# Designing a minibinder against a bacterial arsenite methyltransferase

Target, a bacterial arsenite methyltransferase: MRKEKRPYVCPTELAGSLDNILRKAVHNPRKILEPYIRKNMTVLDLGCGPGYFTTELARLVGAEGRIIGVDLQQGMLEKTIRKIRGTYLEQRVKIHKCQEDKIGVPEKVDFVLLFWMIHEVPDQQRLFRELKSILNPDGRIWIIEPKIHVRKRSFNNMITLCELSGFEIIDRPKVCLSRTVLLSIRNK

Starting binder, 63 residues: QTLDELLEENKDDFIKAFKKLKKDPRFKSFINYSDEELDSIGKDKKKLKKAFLKFIKALENLD

Predicted starting complex, target first:
Amino acid sequence: MRKEKRPYVCPTELAGSLDNILRKAVHNPRKILEPYIRKNMTVLDLGCGPGYFTTELARLVGAEGRIIGVDLQQGMLEKTIRKIRGTYLEQRVKIHKCQEDKIGVPEKVDFVLLFWMIHEVPDQQRLFRELKSILNPDGRIWIIEPKIHVRKRSFNNMITLCELSGFEIIDRPKVCLSRTVLLSIRNK
Amino acid sequence: QTLDELLEENKDDFIKAFKKLKKDPRFKSFINYSDEELDSIGKDKKKLKKAFLKFIKALENLD
């Protein structure tokens, strides 16, 4: 029996606005990112939106690091571009528009940030296979999902899928209003 | 940006979100307001902030 995707994920558009309010109210990008982002990393900010974490990632990786900001929505990428254009961070950030079923980043990366976006991905298995193919052997993936939208069981099912895709859990850092998991490639 | 500024800039979206979320079985125990109460909350900065902070606390306590 074929498993069909539900045609309506209510209330995604309204939850998107509420997600933005929650994120701005409780998340400090520097405090969240600083323990995990090192200078000279190439970091994939997957689902970067209007760049809430992108600018702080760019500050943390330094002049020889790079951020690849990826989003499906051109309008969001334009907001990110406006935020970094003309600043000293501009040369550290590359903007890339993905397709619905393909990230399409040709570079290897050291770190992937997936902040409050995985629950919106239709084919998580395909996503994790692509991420594994572009992650450097010692690289890390940090998945952060909102408690408001993602039940504990759904989050645990996603982790099982990550493990089946060849990742292993290395930590579960705490982030406000979120379930999180930090992953590396198994048997590096 | 302060929380007061954030809530004032986004109050209509916040109230709209609550009107939708209160109908969802997953959240109706967190959002115990009529549409009339939500409209009143959206017009009063103190009530809006109180409702938001109560909601944040409920969300953080989810399993």

The site combines a helical stretch of the target (L14, S17, L18, I21, L22, K24, A25, V26) with two loop segments, K147 to R151 and C176 to L177, and the neighboring K152, S178 and R179. The binder meets it with helices 1 and 3, an intervening loop and its C-terminal tail.

All structures and binding outcomes here are computed predictions, not laboratory measurements. Each candidate changes one binder residue and is compared with the template, the best design so far.

## Candidate 1: R26M

The binder's loop residue R26 lies against target R151, bringing two positive charges together. With methionine, predicted binding is weaker. M26 still touches R151, but elsewhere binder L6 leaves target I21 and binder L62 loses a backbone hydrogen bond to target K147. Arginine may contribute more than the apparent repulsion costs.

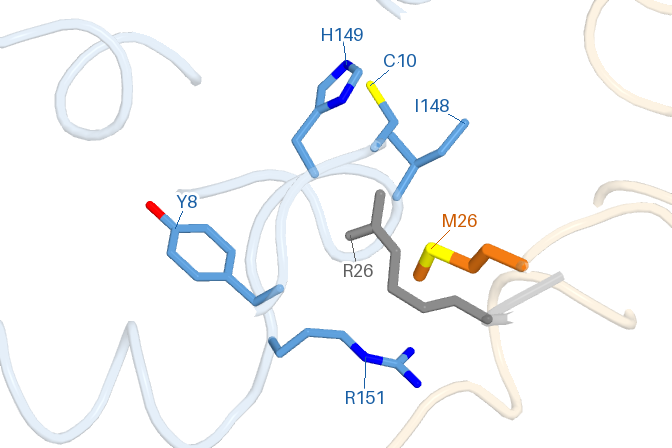
R26M beside target I148, H149 and R151, with the old side chain gray, the new one orange and target residues blue. Throughout, dashed lines are the polar contacts of just the one model drawn; only those that persist from model to model count as bonds in the text.

## Candidate 2: F52A

In binder helix 3, F52 covers target I21, L22 and A25. Alanine is predicted to diminish binding sharply. A52 makes no lasting contact, and although binder F14 now reaches target I21, it probably cannot replace a ring spanning this hydrophobic patch.

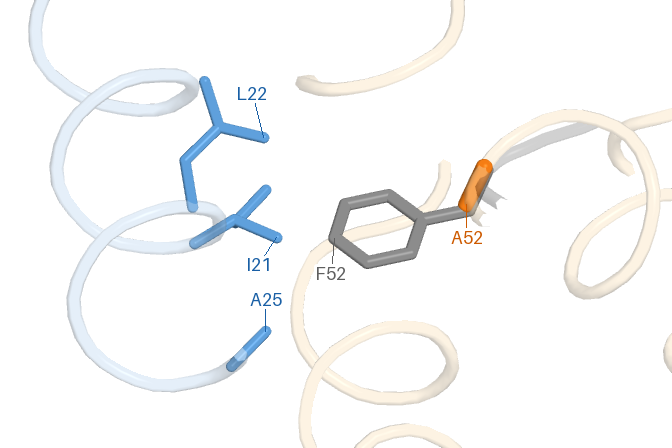
F52A with target I21, L22 and A25.

## Candidate 3: D63Y

The binder's last residue, D63, hydrogen-bonds through its backbone to target R179. Tyrosine is predicted to be very harmful. The variant has no reliably modelled placement on the target, so no particular contact can be blamed.

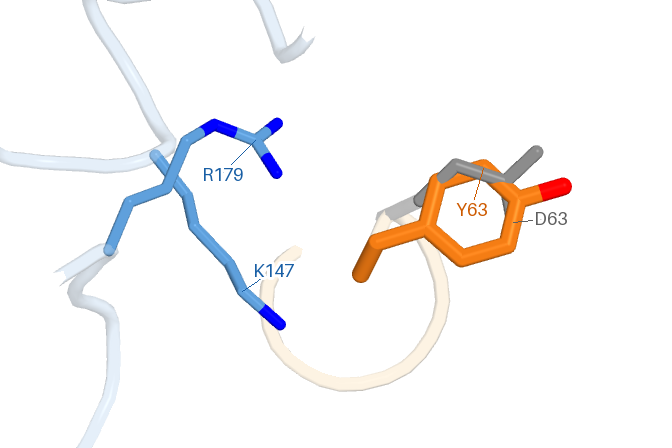
D63Y, overlaid on the earlier design's pose, with target K147 and R179.

## Candidate 4: D63N

Asparagine replaces the same aspartate beside target R179, keeping its size but removing the side-chain charge. Predicted affinity holds about steady. The backbone bond survives, binder L62 shifts from target K147 to R179, and binder E60 gains a salt bridge to K147. The side-chain charge at position 63 appears dispensable.

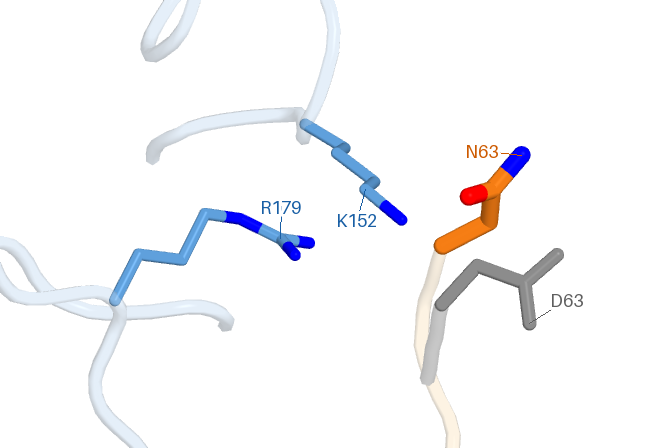
D63N with target K152 and R179.

## Candidate 5: D24M

Binder D24 sits in a loop and only grazes target C10. Methionine is predicted to boost binding, and this candidate becomes the template. M24 has no stable target contact. Binder E60 forms a salt bridge with target K147, and binder L62 moves to target R179, but both shifts also accompany D63N without predicted benefit. The contacts therefore leave the gain unexplained.

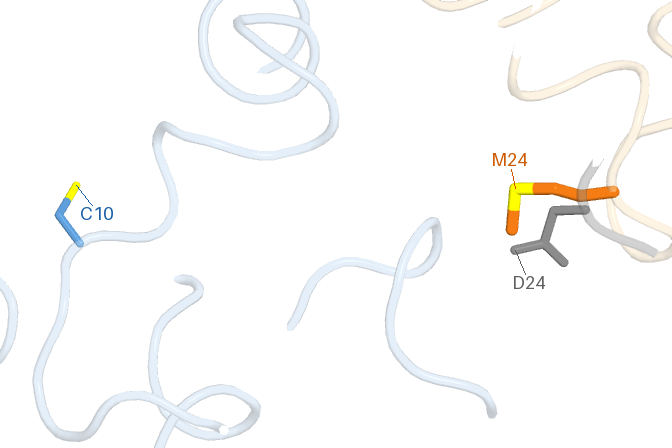
D24M with target C10.

## Candidate 6: L3W

Near the start of binder helix 1, L3 brushes target A25. Tryptophan is predicted to be harmless, with no clear advantage, so the template stays. W3 rests on A25 and hydrogen-bonds to its backbone, while binder K20 gains a salt bridge with target E13. Contacts at the rim may add little because they compete with water.

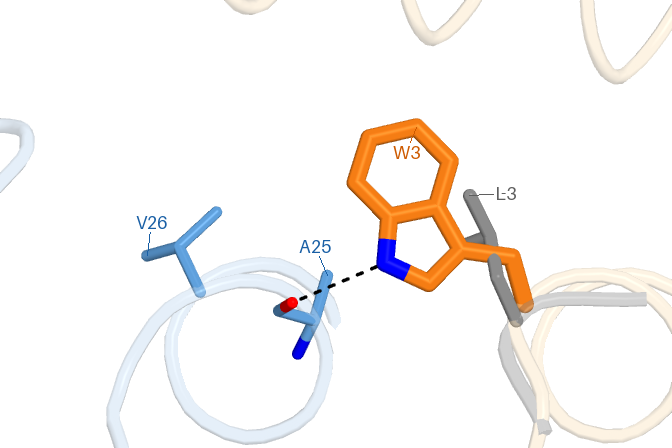
L3W with target A25 and V26.

## Candidate 7: F55K

F55, in binder helix 3, rests on target L18. Predicted affinity falls steeply with lysine. K55 finds no steady partner, and neighboring contacts loosen: binder F52 loses target I21, and binder L59 loses target L22. A flexible, charged chain is probably a poor substitute for a ring in this nonpolar cluster.

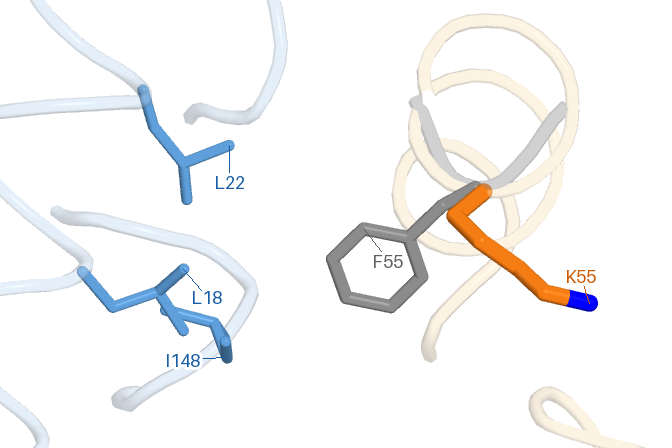
F55K with target L18, L22 and I148.

## Candidate 8: F27L

From the binder's loop, F27 leans on target I148. Leucine is predicted to destabilize the complex. L27 still reaches I148, though binder D13 loses a hydrogen bond to target S17. The smaller side chain may cover I148 less well or give the loop less support.

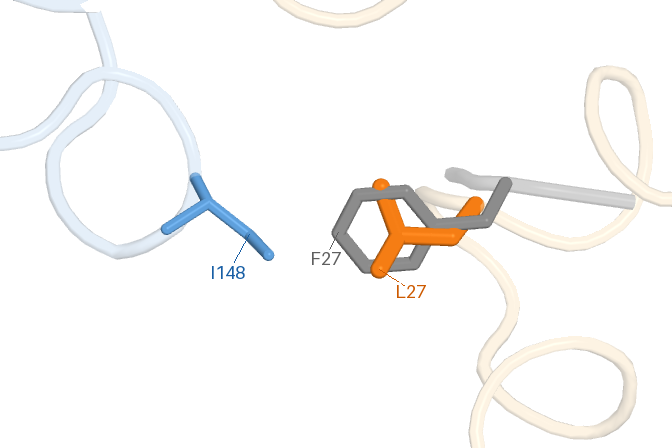
F27L with target I148.

## Candidate 9: F27Y

This change adds a hydroxyl to the binder ring that meets target I148. Predicted binding is essentially unchanged, and the template keeps F27. Y27 preserves the packing and hydrogen-bonds to the I148 backbone. Together with the leucine result, this suggests that the ring matters more than the added bond.

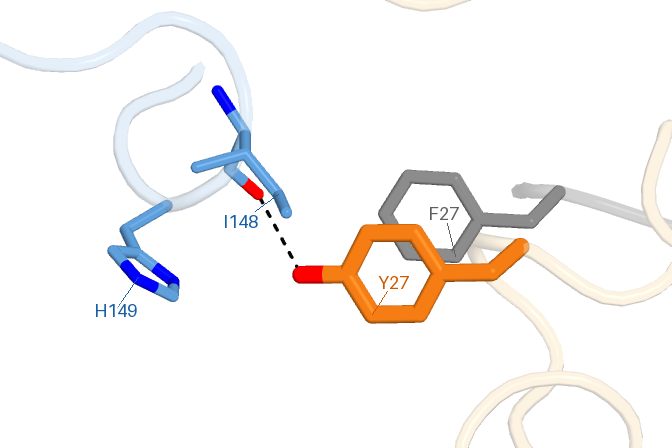
F27Y with target I148 and H149.

## Candidate 10: D63Y

Tyrosine again replaces binder D63, whose backbone bonds to target R179, now in the template carrying M24. Predicted binding is much weaker. Y63 retains the backbone bond and lies against target K152, while binder D13 loses its hydrogen bond to target S17. Since asparagine is tolerated, bulk at the terminus may be the problem, though the local contacts do not show why.

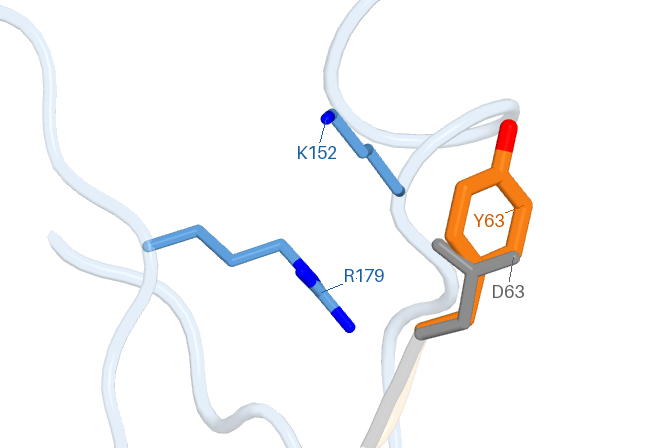
D63Y with target K152 and R179.

## Candidate 11: L21V

L21, in binder helix 1, makes only glancing contact with target L18. Shortening it to valine is predicted to be harmful. V21 skims target C10 and L18, while binder L59 loses target L177 and binder L62 loses its bond to target R179. Valine's branched shape, less suited to helices, may disturb the binder's packing.

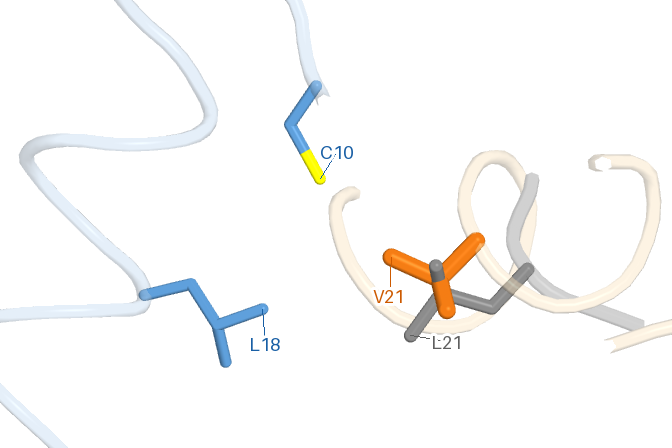
L21V with target C10 and L18.

## Candidate 12: F55I

Isoleucine, also hydrophobic, replaces the binder phenylalanine that rests on target L18. The change is predicted to destabilize the complex severely. I55 has no persistent target contact, and binder F52 slips off target I21 and L22. With both lysine and isoleucine disfavored, position 55 seems to need the ring's size and shape as well as its nonpolar character.

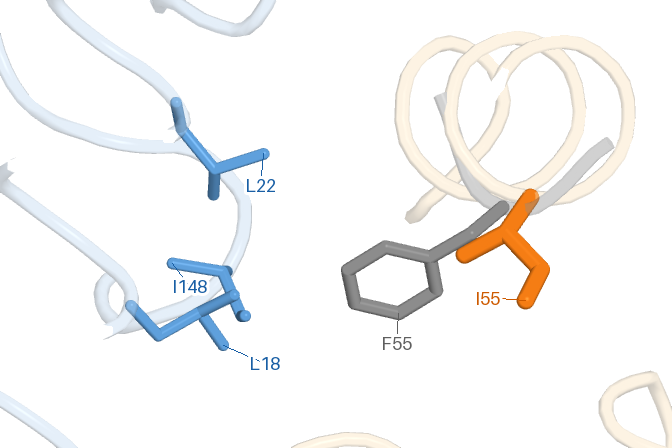
F55I with target L18, L22 and I148.

## Candidate 13: E60L

E60, in binder helix 3, forms a salt bridge and a backbone hydrogen bond with target K147. It also contacts target C176 and L177 and hydrogen-bonds to the L177 backbone. With leucine, predicted affinity drops greatly. Of these interactions, L60 keeps only the packing on L177. The likely cause is the loss of a polar anchor, which a new salt bridge between binder D63 and target R179 does not offset.

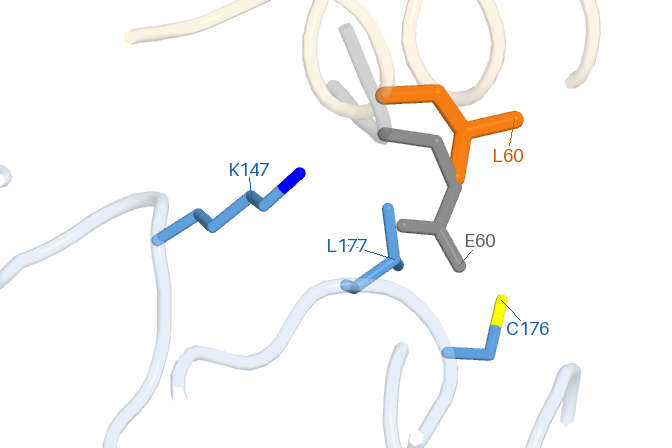
E60L with target K147, C176 and L177.

## Candidate 14: F18L

F18, in binder helix 1, has no steady contact with the target. Leucine is predicted to be helpful, and this candidate becomes the template, retaining M24. The new leucine also stays clear of the target, and the other contacts are unchanged. Better packing within the binder is possible, but the interface offers no explanation.

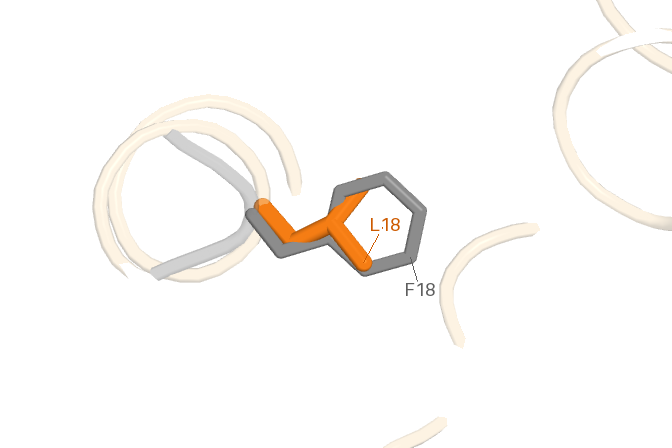
F18L, with no target residue near enough to be drawn.

## Candidate 15: D13N

From binder helix 1, D13 touches target S17 and hydrogen-bonds to it. Asparagine leaves predicted affinity about the same, and the template stands. N13 loses the packing but keeps the hydrogen bond, suggesting that a neutral amide serves this serine as well as a carboxylate does.

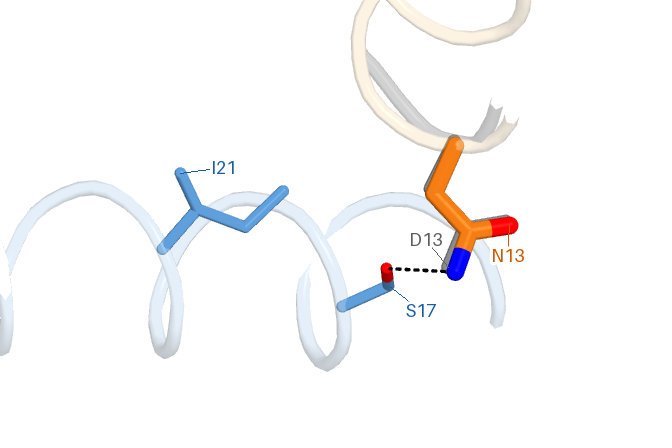
D13N with target S17 and I21.

## Candidate 16: N10M

Binder N10, also in helix 1, sits against target I21. Methionine is predicted to diminish binding. M10 touches the same isoleucine and gains no other partner. A nonpolar side chain might seem the better match, and the contacts do not account for the decline.

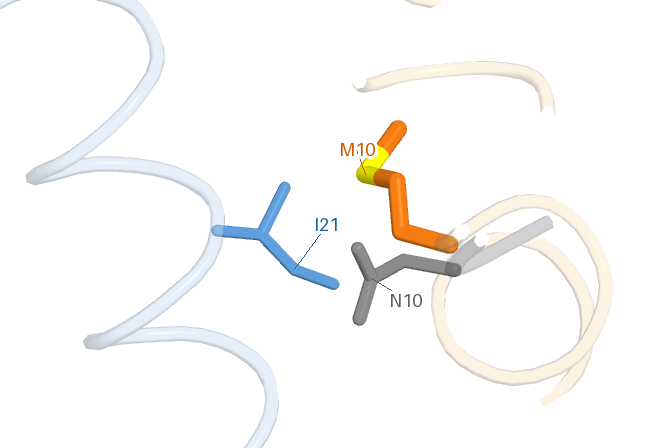
N10M with target I21.

## Candidate 17: F52I

Isoleucine replaces the binder ring spanning target I21, L22 and A25. Predicted affinity falls. I52 only skims I21, while binder F14 picks up target L18 and binder F55 picks up target L22. As with alanine, the smaller side chain probably leaves the patch poorly covered.

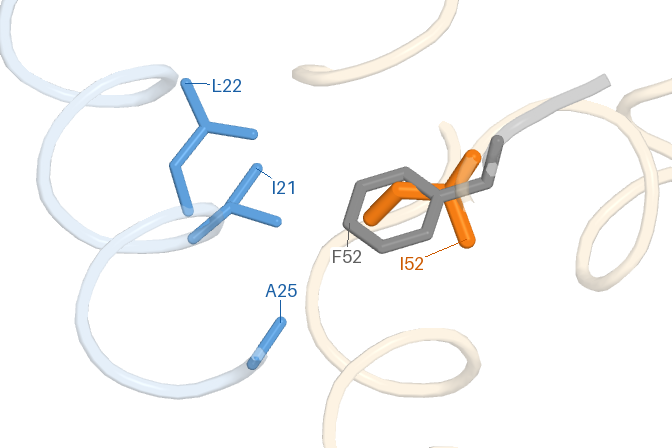
F52I with target I21, L22 and A25.

## The final design

The best design is candidate 14, carrying F18L/D24M: QTLDELLEENKDDFIKALKKLKKMPRFKSFINYSDEELDSIGKDKKKLKKAFLKFIKALENLD

Its predicted binding is much stronger than that of the starting binder, and its interface is modelled with confidence. Binder R26 now hydrogen-bonds to the backbone of target K147 and I148, despite lying near the positive R151 and R179.

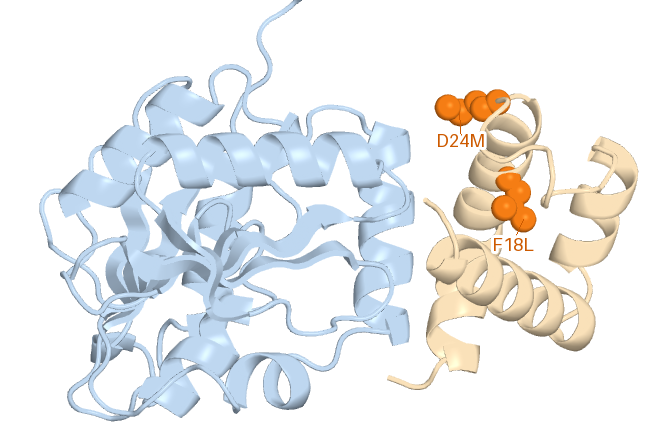
The final complex, with the target pale blue, the binder pale orange and the changed side chains as orange spheres.

## What this target wants from a binder

The predictions favor aromatic rings over the target's hydrophobic surface: binder F52 on I21, L22 and A25, binder F55 on L18, and phenylalanine or tyrosine at binder position 27 on I148. Binder L6, I56 and L59 extend this packing, although none is varied here.

Among polar positions, they favor binder E60 as an anchor to target K147 and L177, arginine at binder position 26 and asparagine at position 10. Either aspartate or asparagine suits binder positions 13 and 63. Behind the interface, they favor L18, L21 and M24 in the binder, none of which grips the target directly.

The changes predicted to cost most are removing the ring at binder position 52 or 55, replacing E60 with leucine and ending the chain with tyrosine. Extra contacts alone, as with L3W and F27Y, bring no predicted gain.